# Design review: a minibinder against an Actinomycetes histidine phosphatase family protein

The starting design is a 72-residue minibinder that lays one of its strands alongside a strand of the target, a histidine phosphatase family protein from Actinomycetes. The target sequence may be one domain of the full protein. All complexes described here are modelled, and the binding outcomes are predicted from them, not measured.

Target sequence: MELALVRHAEPDRPEDQELRRDPGLSTAGREQARALAHRLRRGTWSALYASPQRRASETAAVIADVLGLEPRIAAGLAEFDYGRPYIHLEDLMRTGNDMMAAFRREDFSAYGTDAETIRHNSIEAIESIIAEHPGKRVVVVTHGAVINSFVGSFLGSKKLVFHHPTYTGVTQVMASRRGDREITCLNDSTHLRLPWPALCEQEMR

Starting design: MRRILRKAERILRRFLDFYESIEILGVVVYVDEDEDYYYFFVVFDIRLKAKTKKQKNTNLRVVLNFKERKRR

This is the structural model for those sequences.
Amino acid sequence: MELALVRHAEPDRPEDQELRRDPGLSTAGREQARALAHRLRRGTWSALYASPQRRASETAAVIADVLGLEPRIAAGLAEFDYGRPYIHLEDLMRTGNDMMAAFRREDFSAYGTDAETIRHNSIEAIESIIAEHPGKRVVVVTHGAVINSFVGSFLGSKKLVFHHPTYTGVTQVMASRRGDREITCLNDSTHLRLPWPALCEQEMR
Amino acid sequence: MRRILRKAERILRRFLDFYESIEILGVVVYVDEDEDYYYFFVVFDIRLKAKTKKQKNTNLRVVLNFKERKRR
């Protein structure tokens, strides 16, 4: 079976404080999700999963509209900030940000969790999807720590923050029933800023 | 351009923690811009040579994104 692990599109920055806790997509985020959806339309997909957080579920809704699939919400695909106010990655990446420094040390105690729990829950959620879809191609809209946890589990990485997936970046994994896991693509976001016709080698199938 | 490629190669070398070697099969750099920034997409096609018996030799595509502020 084949997984397309997708980081959600760009989250909005609404003025309403309640919406800022779990933001949906910005205008640019919707365009990113549409660009990804048109790329994915070239293939045949059997299922679409998403994190319950609005930035992921709205990304999946855009994809679902183009692919003609119903998105399935899976709680295990949520980022470790689920139930807490969202902090944009751009804000975390500012120089001197103590929370990002803590995450790089794998200290998630501010979120009431730890790196082992995050890895276990993320891997279990994705492995459950793999087990349900033998021989199928599945899109999973999720978050950076979830993608890194799963990919790291078979690459041998012990770090949750070894790279930062871009908005709608696609990480492709081939998964067998025997437990073989093979990454074929890491963070492919070429659909966002490159000429779409120049990237297409062939007609749509 | 040379600085972006050096950063990209440094990131790719992180795979040497898990694999024996990296063969770069191809690289393409795409550049876009707005009023304030250049955007670079560095697309590598690489081959990773297995380090252990549990690994397989793997061909994969890695896309790295960089953003640089324009000078005034």

The binder's third strand runs through the middle of the interface. The backbone of binder R61 hydrogen bonds to the backbones of target T184 and L186, and that of binder V63 bonds to target L186 and N187. Binder L60 and V62 rest against target T184 and L186 respectively, while binder N65 reaches target T166 and S189.

On one flank, Y30, Y39 and F41 from the binder's other strands cover the target around R193 and L194. On the other, the binder's first helix brings R14 to the backbone of target F162 and F15 to target L186. The following loop lays binder F18 along target L155, G156 and S157, with binder Y19 also against L155.

## The paired strand

The first mutant carries L60->S, replacing a leucine on the binder's third strand that lies against target T184. The resulting binder is predicted to hold the target more loosely than the incumbent, which at this point is the starting design. No reliable bound arrangement emerges. Serine is small and polar, so it probably cannot cover the threonine as leucine does. L60 stays.

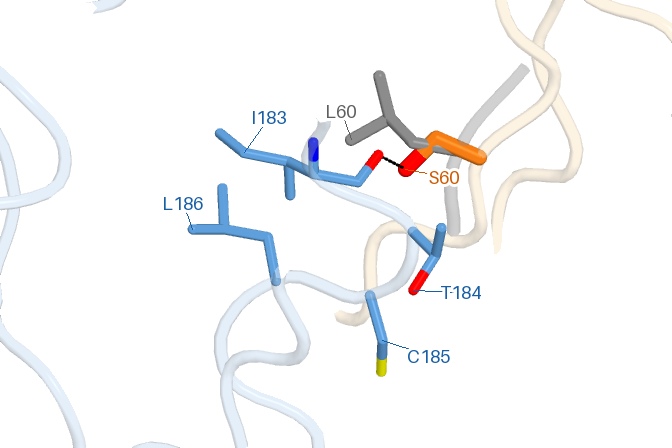
L60->S beside target I183, T184, C185 and L186, with the old side chain in gray, the new one in orange and the target's residues in blue. The close-ups each come from a single predicted structure, whose polar contacts are dashed; the text counts only contacts that most of the models share.

The next mutant combines V63->I and N65->D on the same strand. Besides its backbone bonds, binder V63 touches target D188 and T190, while binder N65 leans on target T166 and hydrogen bonds to S189. Swap in both and the design ends up a stronger predicted binder.

I63 keeps the valine's contacts and also packs against target N187. D65 keeps the bond to target S189 and adds one to T166, and nearby binder F41 gains contact with target T190. Isoleucine plausibly fills a little more space while still suiting a strand, and a carboxylate is a good acceptor for serine and threonine hydroxyls. Neither mutation can be credited alone, and both pass into the new incumbent.

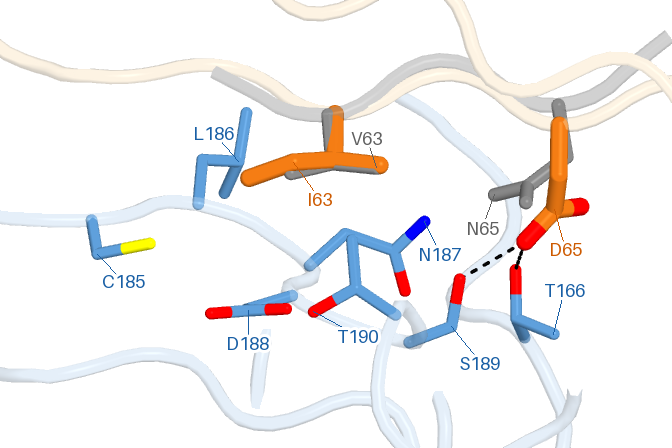
V63->I and N65->D with target T166 and the stretch from C185 to T190.

## The sheet face and the neighbouring strand positions

F41->D and N59->V arrive together. In the incumbent, F41 on the binder's second strand sits against target S189, T190 and R193, whereas N59 on the third strand only grazes target I183. For predicted binding, the pair is highly detrimental, and the model cannot place the binder with confidence. Trading a well-packed ring for a short charged group seems the likelier cause, but this mutant does not separate the two mutations. Neither is kept.

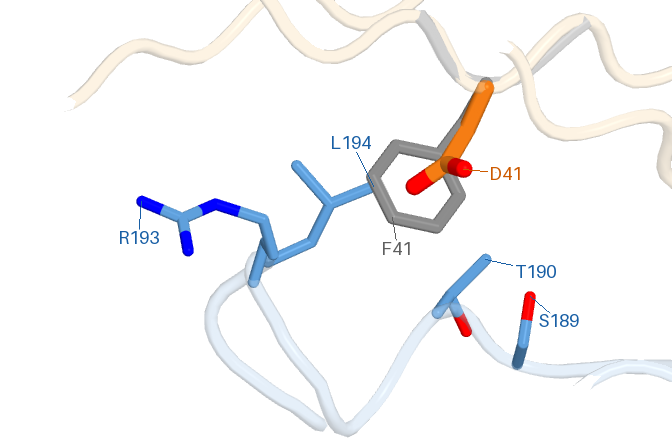
F41->D near target S189, T190, R193 and L194, with the mutant laid onto the earlier design's pose.

F41->N changes only the ring that covers target S189, T190 and R193, this time to a neutral amide. With this mutation, the modelled association seems to deteriorate sharply, leaving no trustworthy pose to inspect. Replacing F41 is therefore costly even when no charge is introduced. The ring probably supplies a broad nonpolar surface for the threonine methyl and the carbon chain of the arginine, which asparagine cannot match.

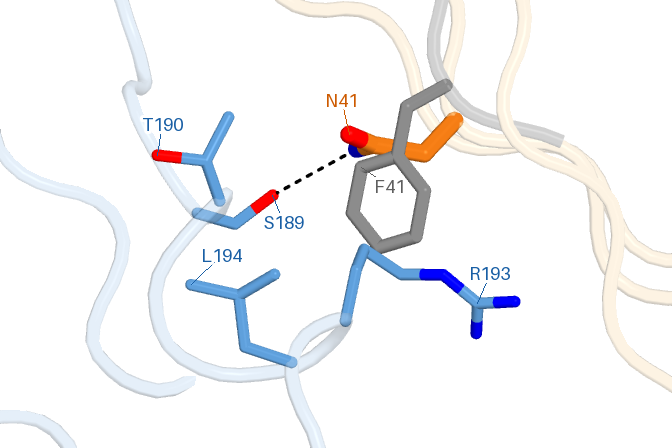
F41->N with target S189, T190, R193 and L194.

D65->E lengthens by one methylene the binder aspartate that hydrogen bonds to target T166 and S189. This mutant is predicted to associate far less readily than the incumbent, and its position on the target is uncertain. Since the charge is unchanged, geometry is the likely explanation: a longer side chain may carry the carboxylate past the spot where it can meet both partners. D65 is retained.

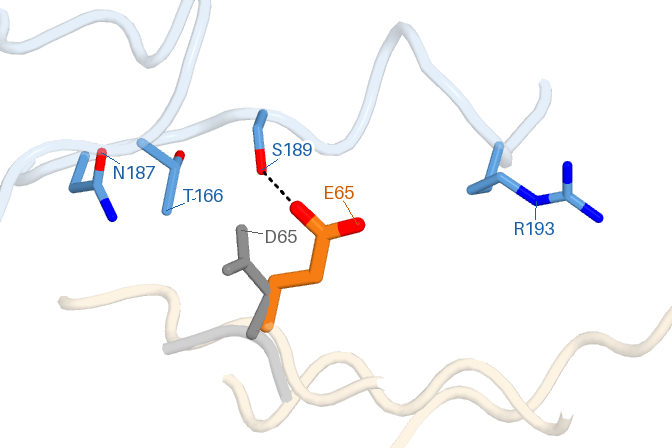
D65->E among target T166, N187, S189 and R193.

F41->H puts a different aromatic ring where binder F41 meets target S189, T190 and R193. Relative to the incumbent, computed affinity decreases greatly, and the model offers no dependable contacts. Aromatic character alone appears insufficient. Histidine is smaller and much more polar than phenylalanine, and its nitrogens are costly to bury without partners. The incumbent keeps F41.

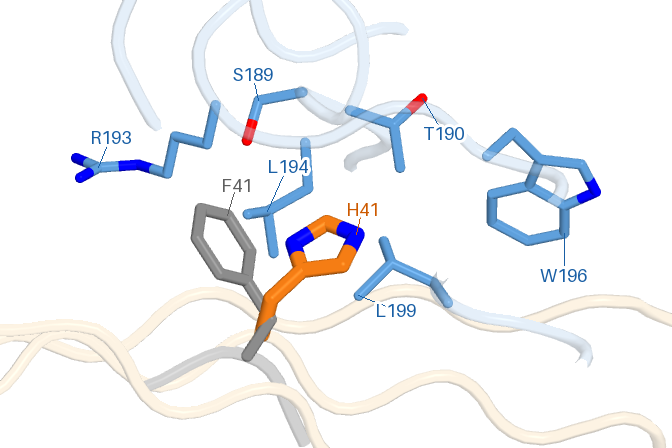
F41->H with target S189, T190, R193, L194, W196 and L199.

The next mutation is D45->P, at a position on the binder's second strand that has no lasting contact with the target. The resulting design is predicted to be a much looser binder than the incumbent, with no well-defined complex, and it is set aside. Interface contacts do not explain this. The aspartate may help maintain the binder's own structure, and proline is also generally a poor fit in strands because it lacks a backbone NH.

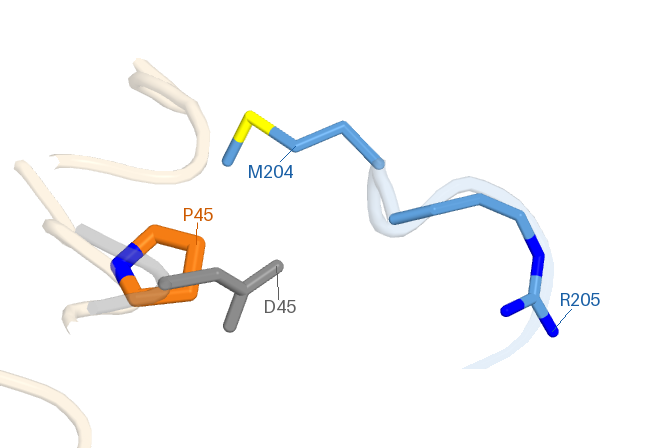
D45->P near target M204 and R205, with the mutant superimposed on the earlier design's pose.

G26->E and I63->S form the next mutant. G26, on the binder's first strand, makes no consistent contact with the target. Binder I63 pairs with the backbone of target L186 and nestles against N187, D188 and T190. Make both swaps and the binder ends up weaker in prediction, without a reliable pose. Serine could in principle keep the backbone bonds, but it offers less packing and favors strands less than isoleucine. Replacing the glycine might also disturb the fold, so the cause remains open and both are dropped.

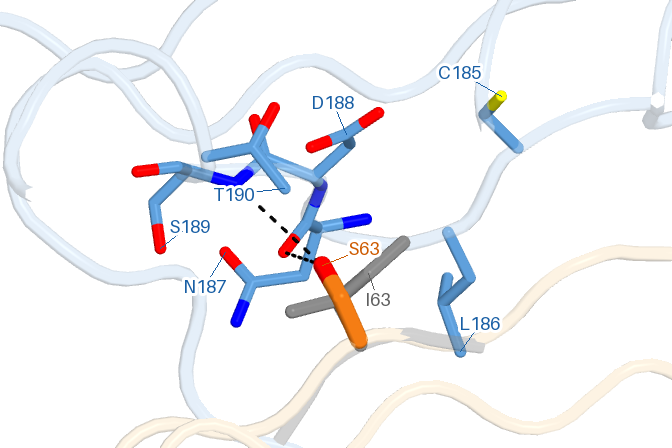
I63->S along the target segment from C185 to T190.

## The third strand and its surroundings

R61->D reverses a charge in the middle of the paired strand. Binder R61 bonds through its backbone to target T184 and L186, while its side chain lies against C185 and E203 and forms a salt bridge with the latter. The mutation is predicted to be severely detrimental to binding, and no convincing complex is found. A reasonable inference is that aspartate loses both the reach and the positive charge that suit E203, and may repel it. R61 stays.

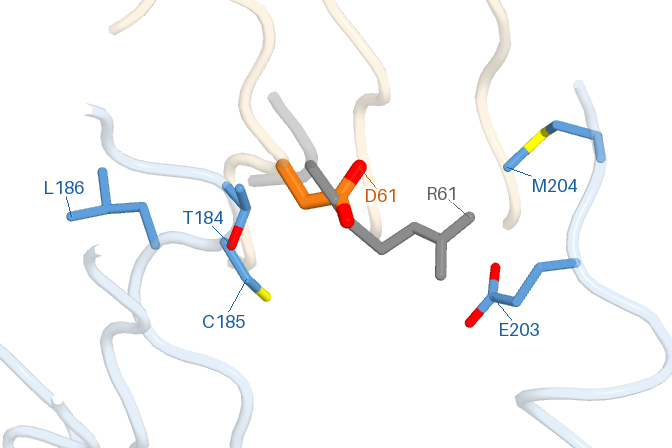
R61->D with target T184, C185, L186, E203 and M204, the mutant overlaid on the earlier design's pose.

T58->R alters a threonine near the start of the binder's third strand that only brushes target I183. With this mutation, the modelled association seems to improve greatly. R58 hydrogen bonds to the backbones of target F154 and R181, lies against L155 and forms a salt bridge with E182.

Arginine's length probably lets it span a gap that threonine cannot, delivering hydrogen bond donors and a positive charge to backbone carbonyls and an acidic side chain. As the only mutation in this mutant, it can take the credit, and it joins I63 and D65 in the incumbent.

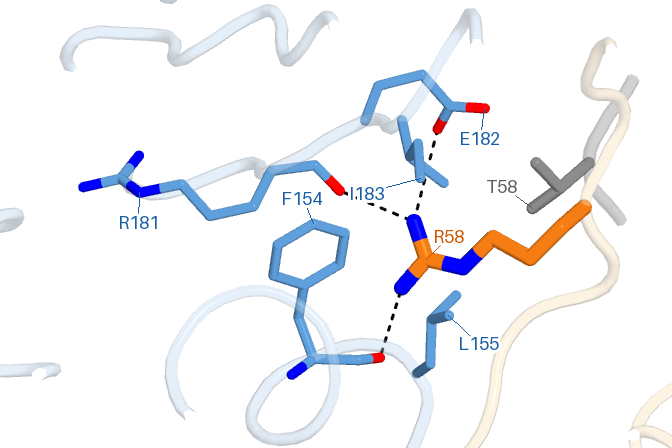
T58->R with target F154, L155, R181, E182 and I183.

D45->P now returns on the background containing R58, where binder D45 makes glancing contact with target M204. The mutant is expected to associate much less readily than the incumbent, and again it cannot be placed reliably. Whatever R58 adds does not offset this mutation, which would fit a problem within the binder itself.

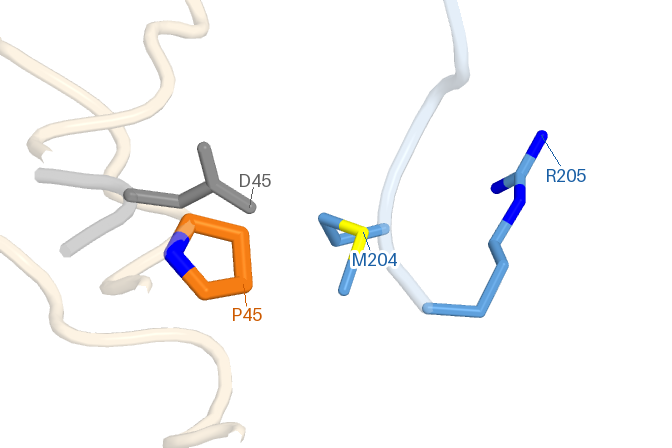
D45->P beside target M204 and R205.

D45->I replaces the same aspartate, at the fringe of target M204, with a branched nonpolar residue. Predicted affinity falls steeply against the incumbent, and the bound arrangement is unresolved. Isoleucine normally suits strands, so proline's unusual backbone cannot be the whole story at this position. Both results suggest that the aspartate's charge or polarity matters, although its slight contact with the target does not show why. D45 remains.

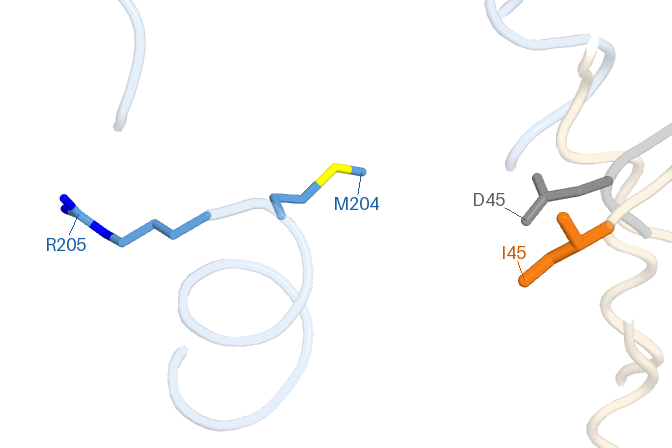
D45->I beside target M204 and R205.

## The helix and the aromatic flank

R14->K and K56->Q are made together. In the incumbent, R14 on the binder's first helix only skims target F162 and H164, and K56 in a binder loop forms a salt bridge with target E182. The resulting binder is predicted to be looser than the incumbent. K14 still skims F162, but Q56 has no persistent partner on the target. Loss of the salt bridge is a plausible cause, though a contribution from position 14 cannot be excluded. Neither mutation is carried forward.

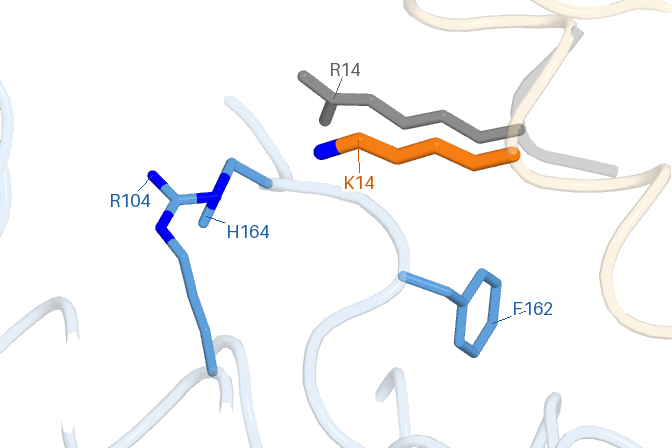
R14->K with target R104, F162 and H164.

F41->E places a glutamate where the binder's ring rests on target S189, T190 and R193. Swap it in and the design ends up a far weaker predicted binder, with no settled pose. Glutamate could in principle pair with R193, but any such attraction apparently fails to repay the lost packing. This agrees with the other polar replacements at this position, and F41 is kept.

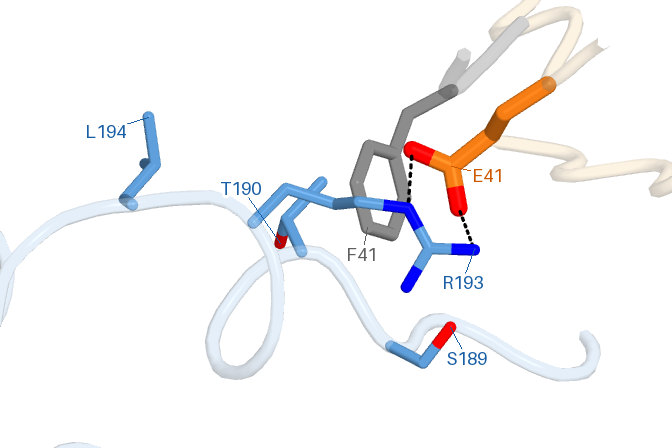
F41->E with target S189, T190, R193 and L194.

F15->I exchanges a phenylalanine on the binder's first helix, which contacts target L186, for a smaller aliphatic residue. For predicted binding to the target, the mutation is beneficial. I15 sits against target F162 and H163 instead of L186, moving this position's contact from the target's strand to a neighbouring loop. The compact, still hydrophobic side chain may let the helix fit that loop more comfortably. This mutant becomes the incumbent.

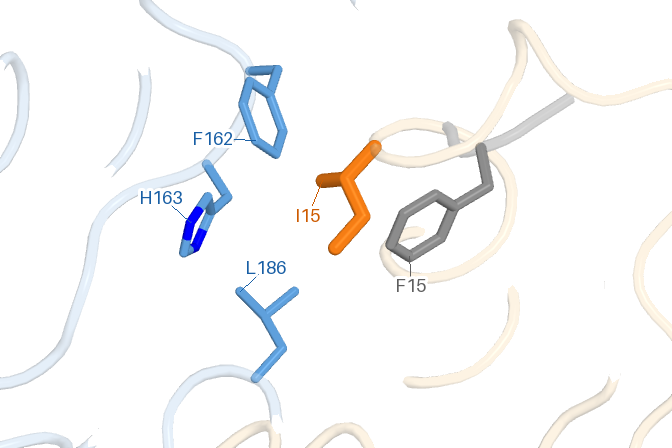
F15->I with target F162, H163 and L186, the old binder laid onto the new pose.

## Polar contacts along the paired strand

D65->Y puts a large aromatic residue in place of the binder aspartate bonded to target T166 and S189. With it, the computed association seems to deteriorate greatly. Y65 still touches T166, but the hydrogen bonds are gone. Farther away, binder Y19 loses its bond to the backbone of target L155, and binder R58 loses its bond to F154 and its packing against L155, while binder L60 gains contact with target C185.

These distant changes suggest that the bulky ring shifts how the whole binder sits. Together with the glutamate result, they point to a site suited to a short acceptor, and D65 stays.

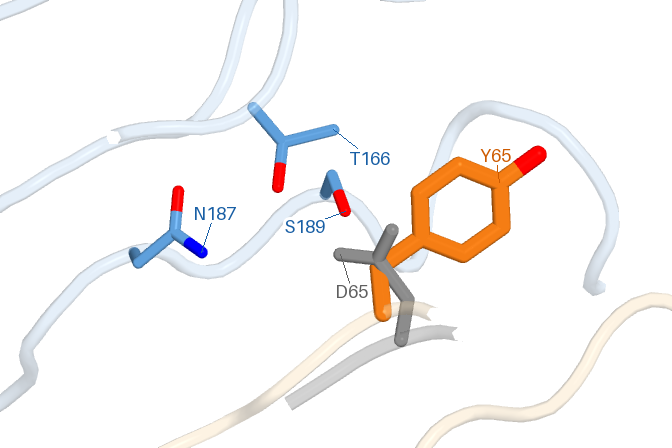
D65->Y with target T166, N187 and S189.

R61->F replaces the binder arginine that, alongside its strand pairing, now touches target C185, hydrogen bonds to the backbone of L199 and forms a salt bridge with E203. Compared with the incumbent, predicted affinity drops by a wide margin, and the model gives no credible placement. Phenylalanine offers bulk but neither charge nor side-chain donors. As with aspartate, losing the long, positive link to the target's helix is the likely cost, and the mutation is not kept.

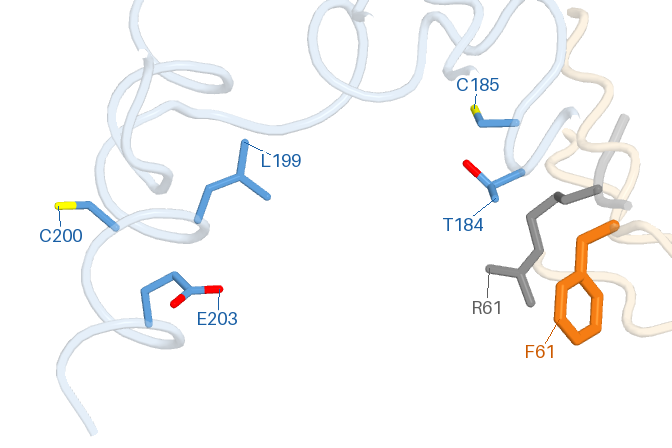
R61->F with target T184, C185, L199, C200 and E203.

## The interface as a whole

The best design of the series carries F15->I, T58->R, V63->I and N65->D. It is predicted to bind far better than the starting design, and its interface is modelled with confidence.

Final design: MRRILRKAERILRRILDFYESIEILGVVVYVDEDEDYYYFFVVFDIRLKAKTKKQKNRNLRVILDFKERKRR

In this complex, binder D32 also forms a salt bridge with target R193, and binder Y19 and Q55 hydrogen bond to the backbone of target L155. Binder R58 keeps its bonds to target F154 and R181, although its salt bridge with E182 is no longer among the modelled contacts.

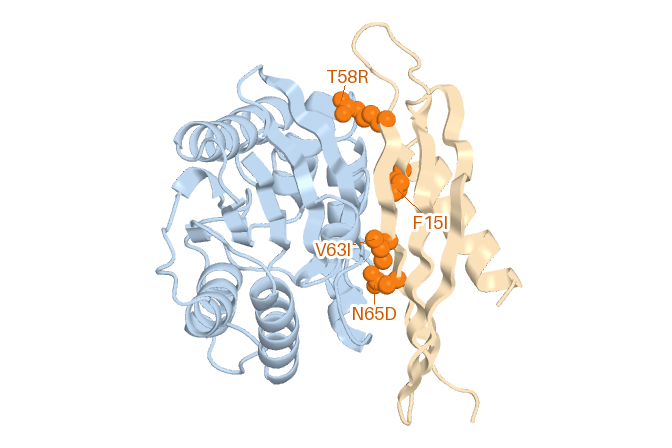
The whole final complex, with the target in pale blue, the binder in pale orange and the side chains that differ from the start as orange spheres.

The predictions favor a binder that pairs a strand with target T184 through N187 and lines it with nonpolar side chains, as L60, V62 and I63 do. The polar positions on that strand each call for a particular reach. Arginine suits binder position 58, where it meets the backbones of target F154 and R181, and position 61, where it meets target L199 and E203. A short acceptor, preferably aspartate, suits position 65 beside target T166 and S189.

On the flanks, the models favor phenylalanine at binder position 41 over target S189, T190 and R193, and isoleucine at position 15 against target F162 and H163. Binder F18, Y19, Y30 and Y39 supply further aromatic packing, though no mutant tests them.

The predictions argue against polar or charged residues at binder position 41, longer side chains at 65, acidic or aromatic replacements at 61, and serine at 60. Serine at 63 and loss of the charge at 56 are suspect, but each is seen only alongside another mutation. They also favor leaving binder D45 in place, even though it hardly meets the target.